User: The target is a DUF1883 domain-containing protein from an unclassified Microbacterium.

Target sequence: MPAGTFQRYDLGTVNAGSEVSVTLSTGANVRLMTSTEFQNYRAGRAHRYYGGLARRSPLKIAVPHTDHWYVTVDLNGLAARTVTTSVQVNRAS

Starting nanobody, numbered sequentially along the chain: QVQLVESGGGLVRPGGSLRLSCAASGSISTFNKLGWYRQAPGKQRELVARISSDGGTNYADSVKGRFTISRDNAKNAVYLQMNSLKPEDTAVYYCNALHARYIHTSYWGQGTQVTVSS

Computed backbone of the complex, before any changes:
Amino acid sequence: MPAGTFQRYDLGTVNAGSEVSVTLSTGANVRLMTSTEFQNYRAGRAHRYYGGLARRSPLKIAVPHTDHWYVTVDLNGLAARTVTTSVQVNRAS
Amino acid sequence: QVQLVESGGGLVRPGGSLRLSCAASGSISTFNKLGWYRQAPGKQRELVARISSDGGTNYADSVKGRFTISRDNAKNAVYLQMNSLKPEDTAVYYCNALHARYIHTSYWGQGTQVTVSS
Repeated sequence: MPAGTFQRYDLGTVNAGSEVSVTLSTGANVRLMTSTEFQNYRAGRAHRYYGGLARRSPLKIAVPHTDHWYVTVDLNGLAARTVTTSVQVNRAS
Repeated sequence: QVQLVESGGGLVRPGGSLRLSCAASGSISTFNKLGWYRQAPGKQRELVARISSDGGTNYADSVKGRFTISRDNAKNAVYLQMNSLKPEDTAVYYCNALHARYIHTSYWGQGTQVTVSS
């Protein structure tokens, strides 16, 4: 991945209690963000997120409230240059 | 809510040095990572240097051996010493702080311009 770039996954509306599972070929920075926080992230503004540096795969993140969610994956600060990612959502009703 | 303010940027000739400072409005001792990123015109913002709470450092390959990150918890400041500057180091440099708890919060400064040219 070019420096400063990221992969993005638009999850749409995801209910509270759902689980996001991020499978990674290498350690990576993973961020689960509401649509609003994703816009802050893209703009280089302060933002909040769940997840963080994933050292194991899959990384599983509980969705804390119903909203429109995104997952992003980046390699900033890490030695790897590529990562293969898949995202699965175990949706709560 | 933490504010970060960068200073120390400017115009310098190739081979010169600059020292960037980042002043925080609150204690920096609680942040898990503190760092410097840069963004050149038409490019994405990229990591330059990062220091973790345990003192571990990480540098972009393009700056290793030339740049040194440090922190002063008593002054709530983060520094980037930039030596042997090259034209490709020209960018806006941004301070970043990460508070990593159950929810992660990432803060950014407004940036300071560094220009390296003859």

All structures and binding effects discussed here are predictions, and none has been measured.

The first step is H104T/S106D, in CDR3. How does it fare?

Reply: It is expected to hurt badly. Binder H104 and S106 make backbone hydrogen bonds with Y49 and H47 on a target strand, and H104 also rests against target Y49 and G52. The variant has no reliable placement. Threonine offers less surface than the histidine ring, but the two mutations cannot be judged separately.

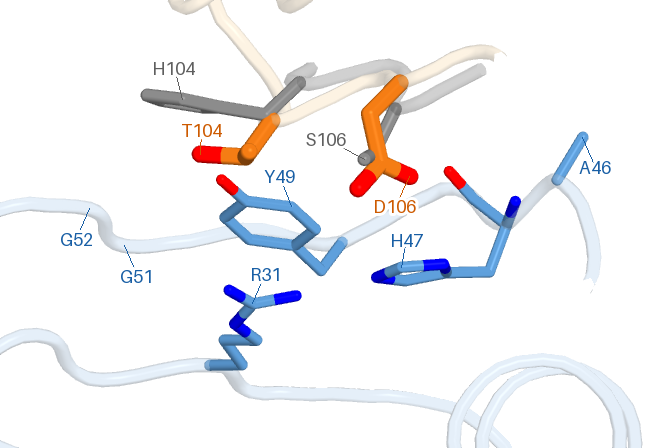
H104T/S106D is laid onto the earlier pose near target H47, Y49 and G52, with old side chains gray, new ones orange and target residues blue. The close-ups each come from a single predicted structure, whose polar contacts are dashed; the discussion ignores those that don't recur across predictions.

User: What about I103L/T105W, in the same loop?

Reply: By the model, this pair is less likely to bind than the start. Binder I103 lies against target R48 and Y50, and T105 against R48. Leucine keeps the hydrophobic character, while tryptophan adds considerable bulk. The new pose is too uncertain to show what either does.

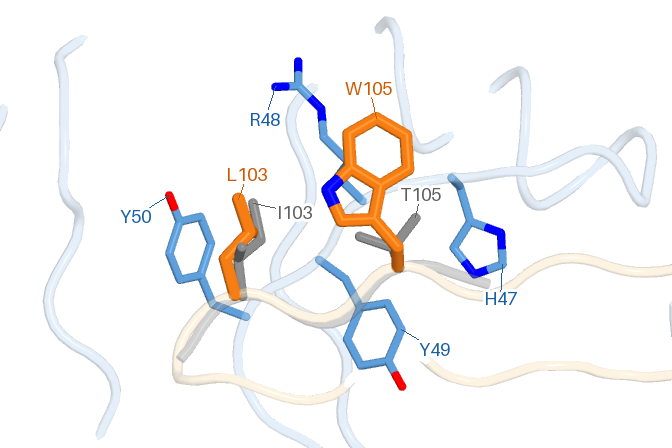
I103L/T105W is shown with target R48, Y49 and Y50.

User: And T105W alone?

Reply: The model expects it to hurt a great deal. The small threonine touches target R48, and with tryptophan there the binder finds no dependable pose. Although an indole can stack on arginine, it may be hard to accommodate in this design.

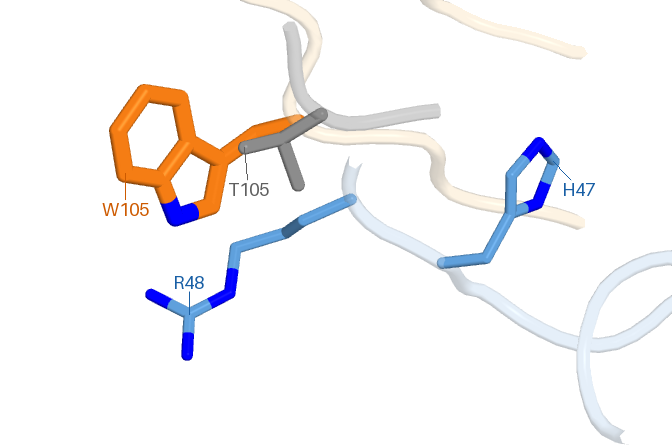
T105W is overlaid on the earlier pose beside target H47 and R48.

User: What does Y102W do?

Reply: It leaves the starting design much less likely to bind, by the model. Binder Y102 meets target Y50, one aromatic residue against another. Tryptophan is aromatic too, but larger and without the hydroxyl. No convincing complex emerges, so the contacts cannot say which difference matters.

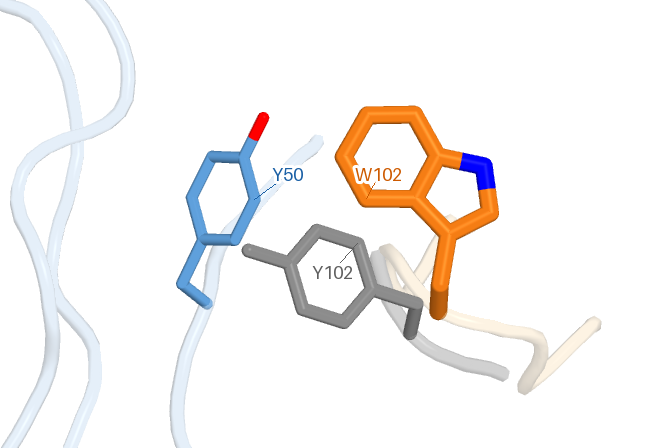
Y102W appears next to target Y50.

User: How does A100I/S106D compare with the start?

Reply: These CDR3 mutations are expected to do substantial harm. Binder A100 has no lasting contact with the target, whereas S106 bonds through its backbone to target H47. The variant cannot be placed with confidence. Aspartate at 106 is now in two poor designs, though never on its own.

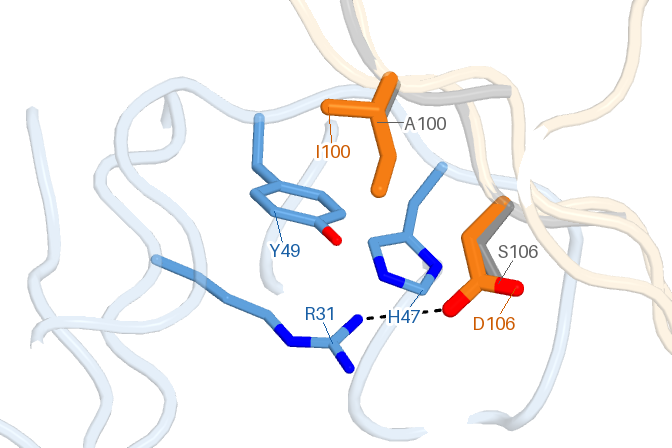
A100I/S106D is drawn with target R31, H47 and Y49.

User: Next is I103F/S106H. What is the prediction?

Reply: Binding becomes far less likely in the model. Rings replace both the isoleucine that touches target R48 and Y50 and the serine paired with target H47, and the pose becomes unreliable. Crowding along the strand is one possible cause.

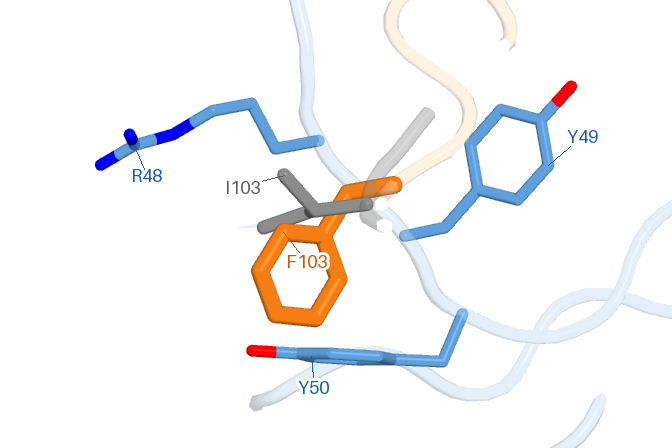
I103F is set on the earlier pose with target R48, Y49 and Y50.

User: What happens with S106E?

Reply: It is expected to help, and it becomes the current lead. Glutamate keeps the serine's backbone hydrogen bond to target H47, adds another hydrogen bond and close contact with that residue, and forms a salt bridge with target R31. Its length and negative charge probably suit it to reaching the arginine. This appears to outweigh two losses: the contact of binder E46 with target A3, and the hydrogen bond from binder N58 to the backbone of target G77.

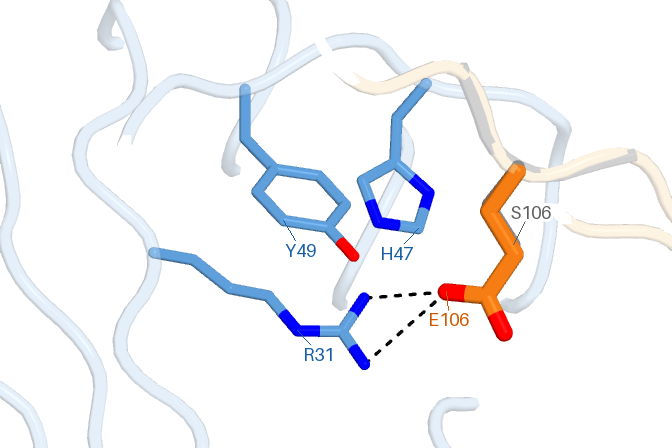
S106E is shown with target R31, H47 and Y49.

User: With E106 carried forward, what does L98A/Y102G do?

Reply: The model rates it much less likely to bind than the current lead. In CDR3, L98 leans on target Y49 and Y102 on target Y50. Alanine and glycine remove most of that surface, and glycine may also loosen the loop. Either could explain why no clear pose remains.

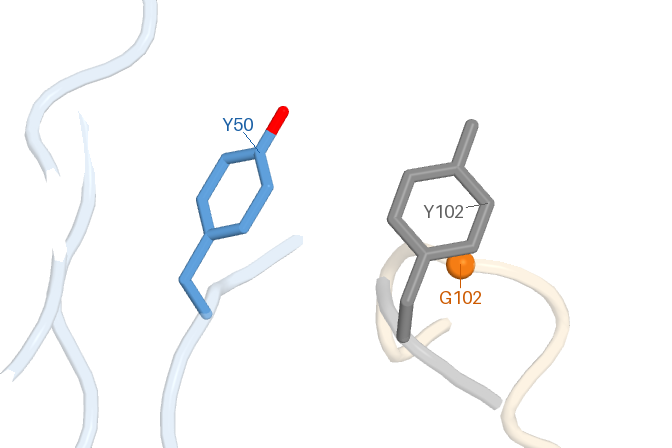
Y102G is pictured beside target Y50.

User: What if the current lead takes H104T/T105W?

Reply: That is expected to hurt. Binder T104 keeps the backbone bond and contact with target Y49 but no longer reaches G52, while W105 touches target R48 as threonine did. Binder Y94 gains target M1, and I103 gains target Y49. However, binder Q44, L98 and W108 lose target G4, Y49 and G44, respectively. The backbone pairing can therefore survive without histidine, but it does not seem to be enough.

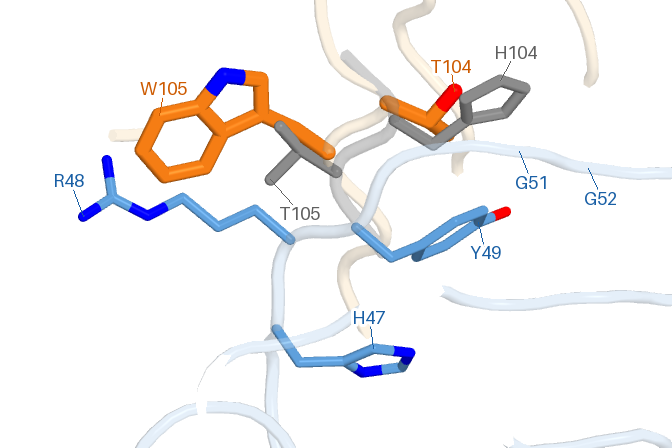
H104T/T105W is displayed with target R48, Y49 and G52.

User: How about Y102P?

Reply: Proline makes binding less likely, by the model. The contact with target Y50 disappears, and P102 finds no steady replacement. Binder Y94, I103 and Y107 pick up target M1, Y49 and A46, while binder Q44 leaves target G4 and W108 leaves target G44 and R45. Losing the aromatic ring is a plausible cause, as is proline's constraint on the loop.

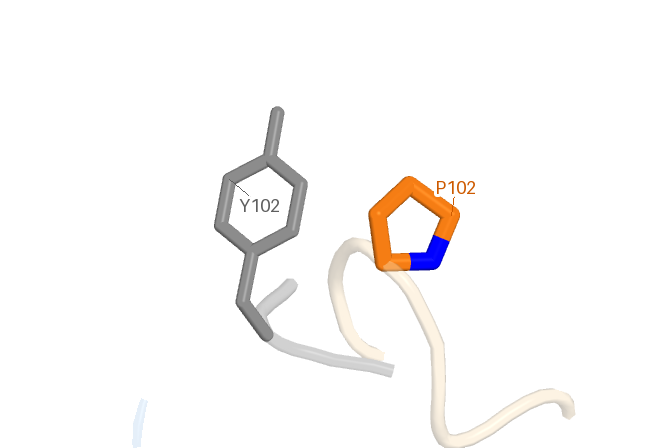
Y102P is shown with the old binder laid onto the new pose and no target residue close enough to draw.

User: And the combination Y102P/T105W?

Reply: Here the expected harm is large. The binder gives up the tyrosine that meets target Y50 and gains bulk beside target R48, and its position is no longer well defined. Since proline alone keeps a pose, tryptophan seems to add to the damage.

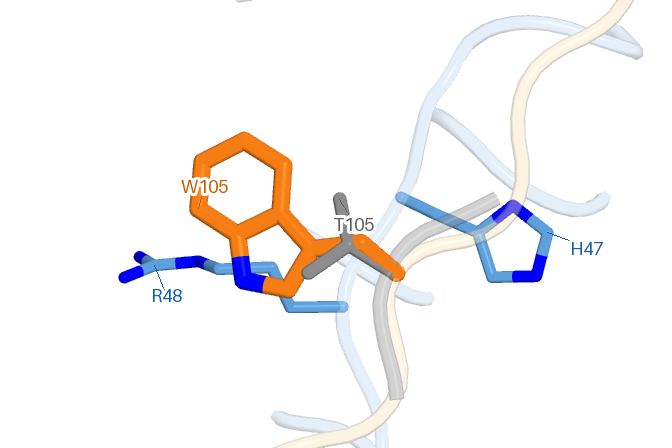
T105W is drawn near target H47 and R48.

User: What comes of N58H/H104L?

Reply: By the model, this variant is far less likely to bind. Binder N58, in CDR2, only grazes target G77 in the current lead, whereas H104 engages target Y49 and G52. Leucine lacks histidine's flat, polar ring, which makes it the likelier suspect. Without a trustworthy pose or a single mutation, that remains a guess.

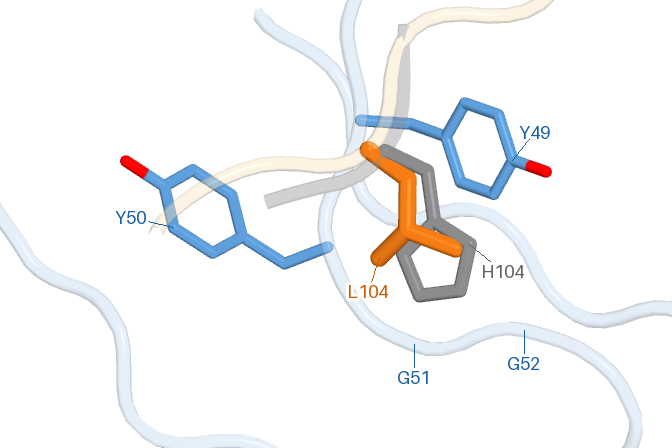
H104L appears with target Y49, Y50, G51 and G52.

User: What about tryptophans at two positions, L98W/H104W?

Reply: They are expected to hurt severely. Binder L98 and H104 both touch target Y49, so two large rings may compete for the space around one tyrosine. The model settles on no firm arrangement that would confirm this.

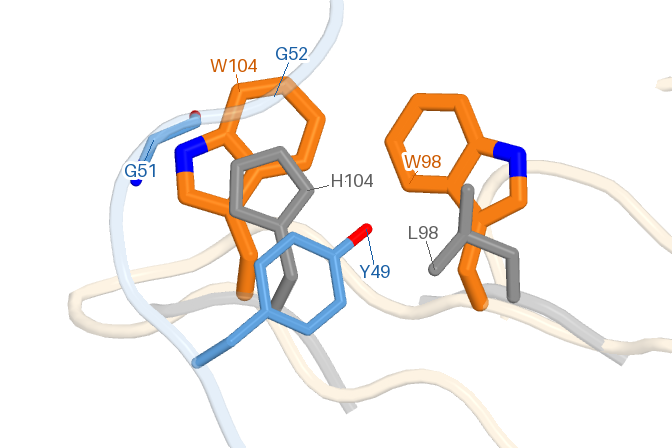
L98W/H104W is shown near target Y49, G51 and G52.

User: How does Y102F/E106Y turn out?

Reply: The predicted chance of binding drops sharply. Phenylalanine keeps a ring that could meet target Y50, but tyrosine at 106 lacks the charge for the salt bridge to target R31. The pose is uncertain. The lost charge is the more obvious explanation, though the missing hydroxyl at 102 could also matter.

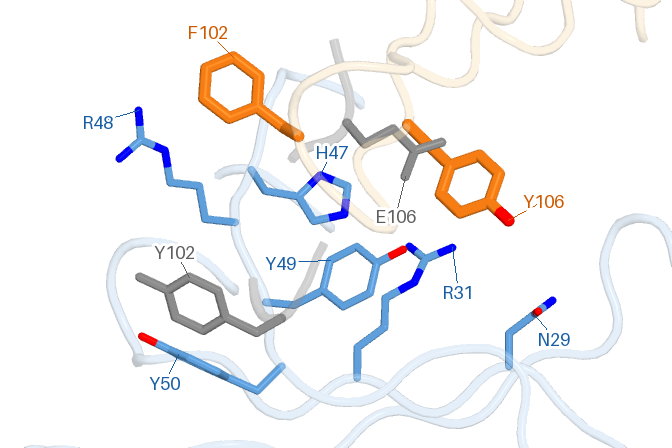
Y102F/E106Y is pictured with target R31, H47 and Y50.

User: What does Y102W do now that E106 is present?

Reply: It is expected to make little difference, so the current lead keeps its tyrosine. W102 rests against target Y50 much as Y102 does. Binder Y37 and R45 gain target N76 and M1, and binder Q44 trades its contact with target G4 for a hydrogen bond to T5. Binder L98 and W108 lose target Y49 and G44. The same mutation is very costly in the starting design, which suggests that E106 anchors the loop well enough to tolerate it.

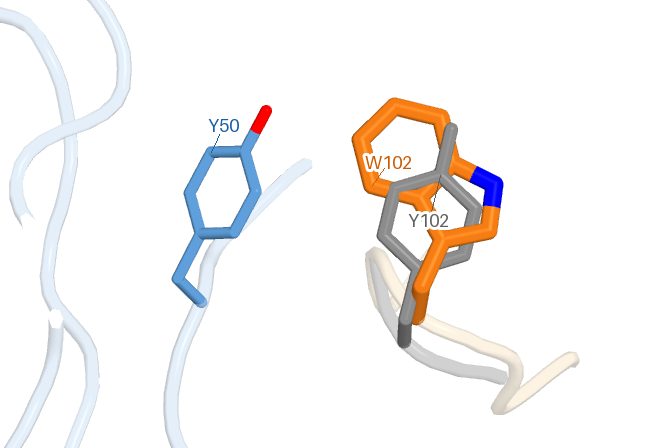
Y102W is displayed beside target Y50.

User: What is the outlook for I103F/E106Y?

Reply: The model finds it much less likely to bind. It puts a rigid ring in place of the isoleucine next to target R48 and Y50, removes the acid that pairs with target R31, and yields no credible pose. Both mutations also occur in other poor pairs, but neither is isolated.

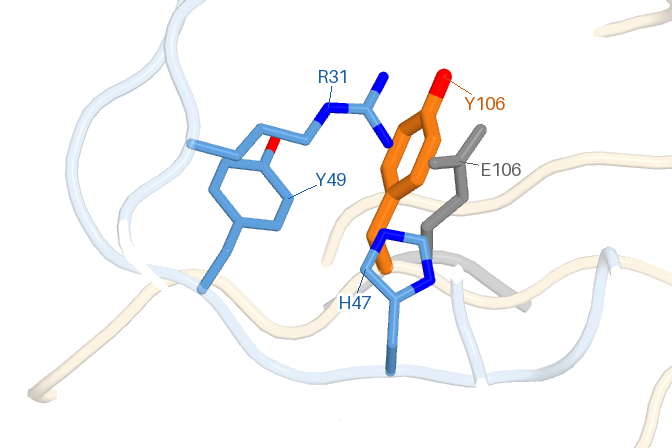
E106Y is drawn with target R31, H47 and Y49.

User: And H99R/I103L?

Reply: This CDR3 pair is expected to help, and it becomes the current lead. Binder L103 keeps isoleucine's contacts with target R48 and Y50 and adds Y49. Position 99 has no consistent target contact as either histidine or arginine. In the framework, binder R45 and Y94 gain target M1 and L47 gains target G77, while Q44 and W108 lose target G4 and G44. Leucine's different branching may fit the strand better, but R99 could act indirectly, so the credit belongs to the pair.

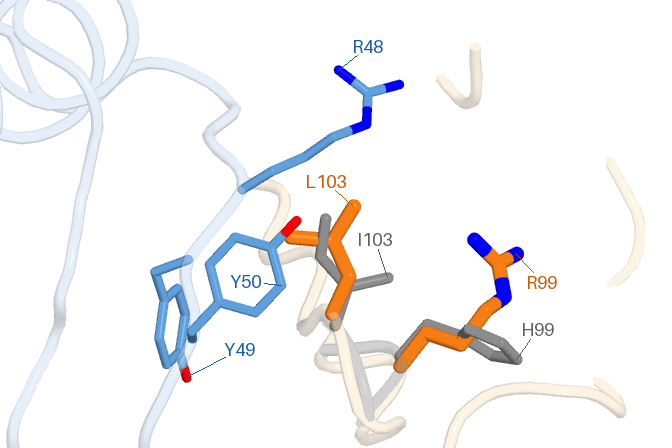
H99R/I103L is shown with target R48, Y49 and Y50.

User: Which design comes out best overall?

Reply: The one carrying H99R/I103L/S106E. By the model it is far more likely to bind than the start, although confidence in its interface is only moderate.

Final sequence: QVQLVESGGGLVRPGGSLRLSCAASGSISTFNKLGWYRQAPGKQRELVARISSDGGTNYADSVKGRFTISRDNAKNAVYLQMNSLKPEDTAVYYCNALRARYLHTEYWGQGTQVTVSS

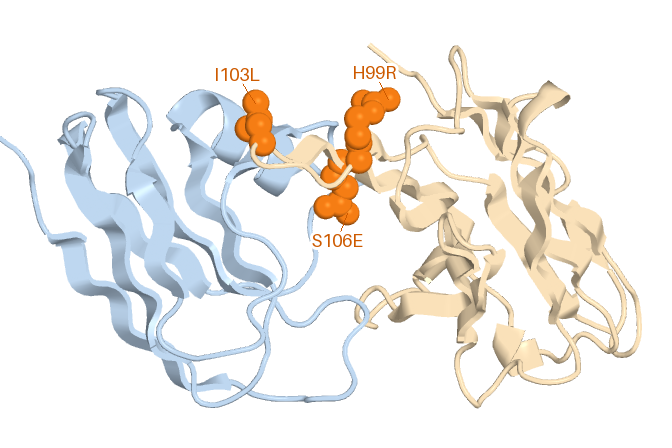
The whole final complex has the target in pale blue, the binder in pale orange and the side chains that differ from the start as orange spheres.

User: What does this target want from a binder?

Reply: The predictions favor a CDR3 that runs along the target strand from H47 to Y50, held by backbone hydrogen bonds from binder 104 to target Y49 and from binder 106 to target H47. The clearest side-chain preference is glutamate at 106, within reach of target R31.

Around that anchor, they favor an aromatic residue at binder 102 against target Y50, leucine at 98 against target Y49, and an aliphatic residue at 103, where the best design has leucine together with R99. Histidine suits 104: in the final design it touches target Y49, Y50 and G52 and hydrogen-bonds to the backbone of G51. The small threonine suits 105, beside target R48. Framework contacts shift between variants and look less decisive.

The predictions argue against tryptophan at 105 and proline at 102. Designs that replace H104 or L98, put glycine at 102 or phenylalanine at 103, or carry aspartate, histidine or tyrosine at 106 also fare poorly, though that evidence comes only from paired mutations.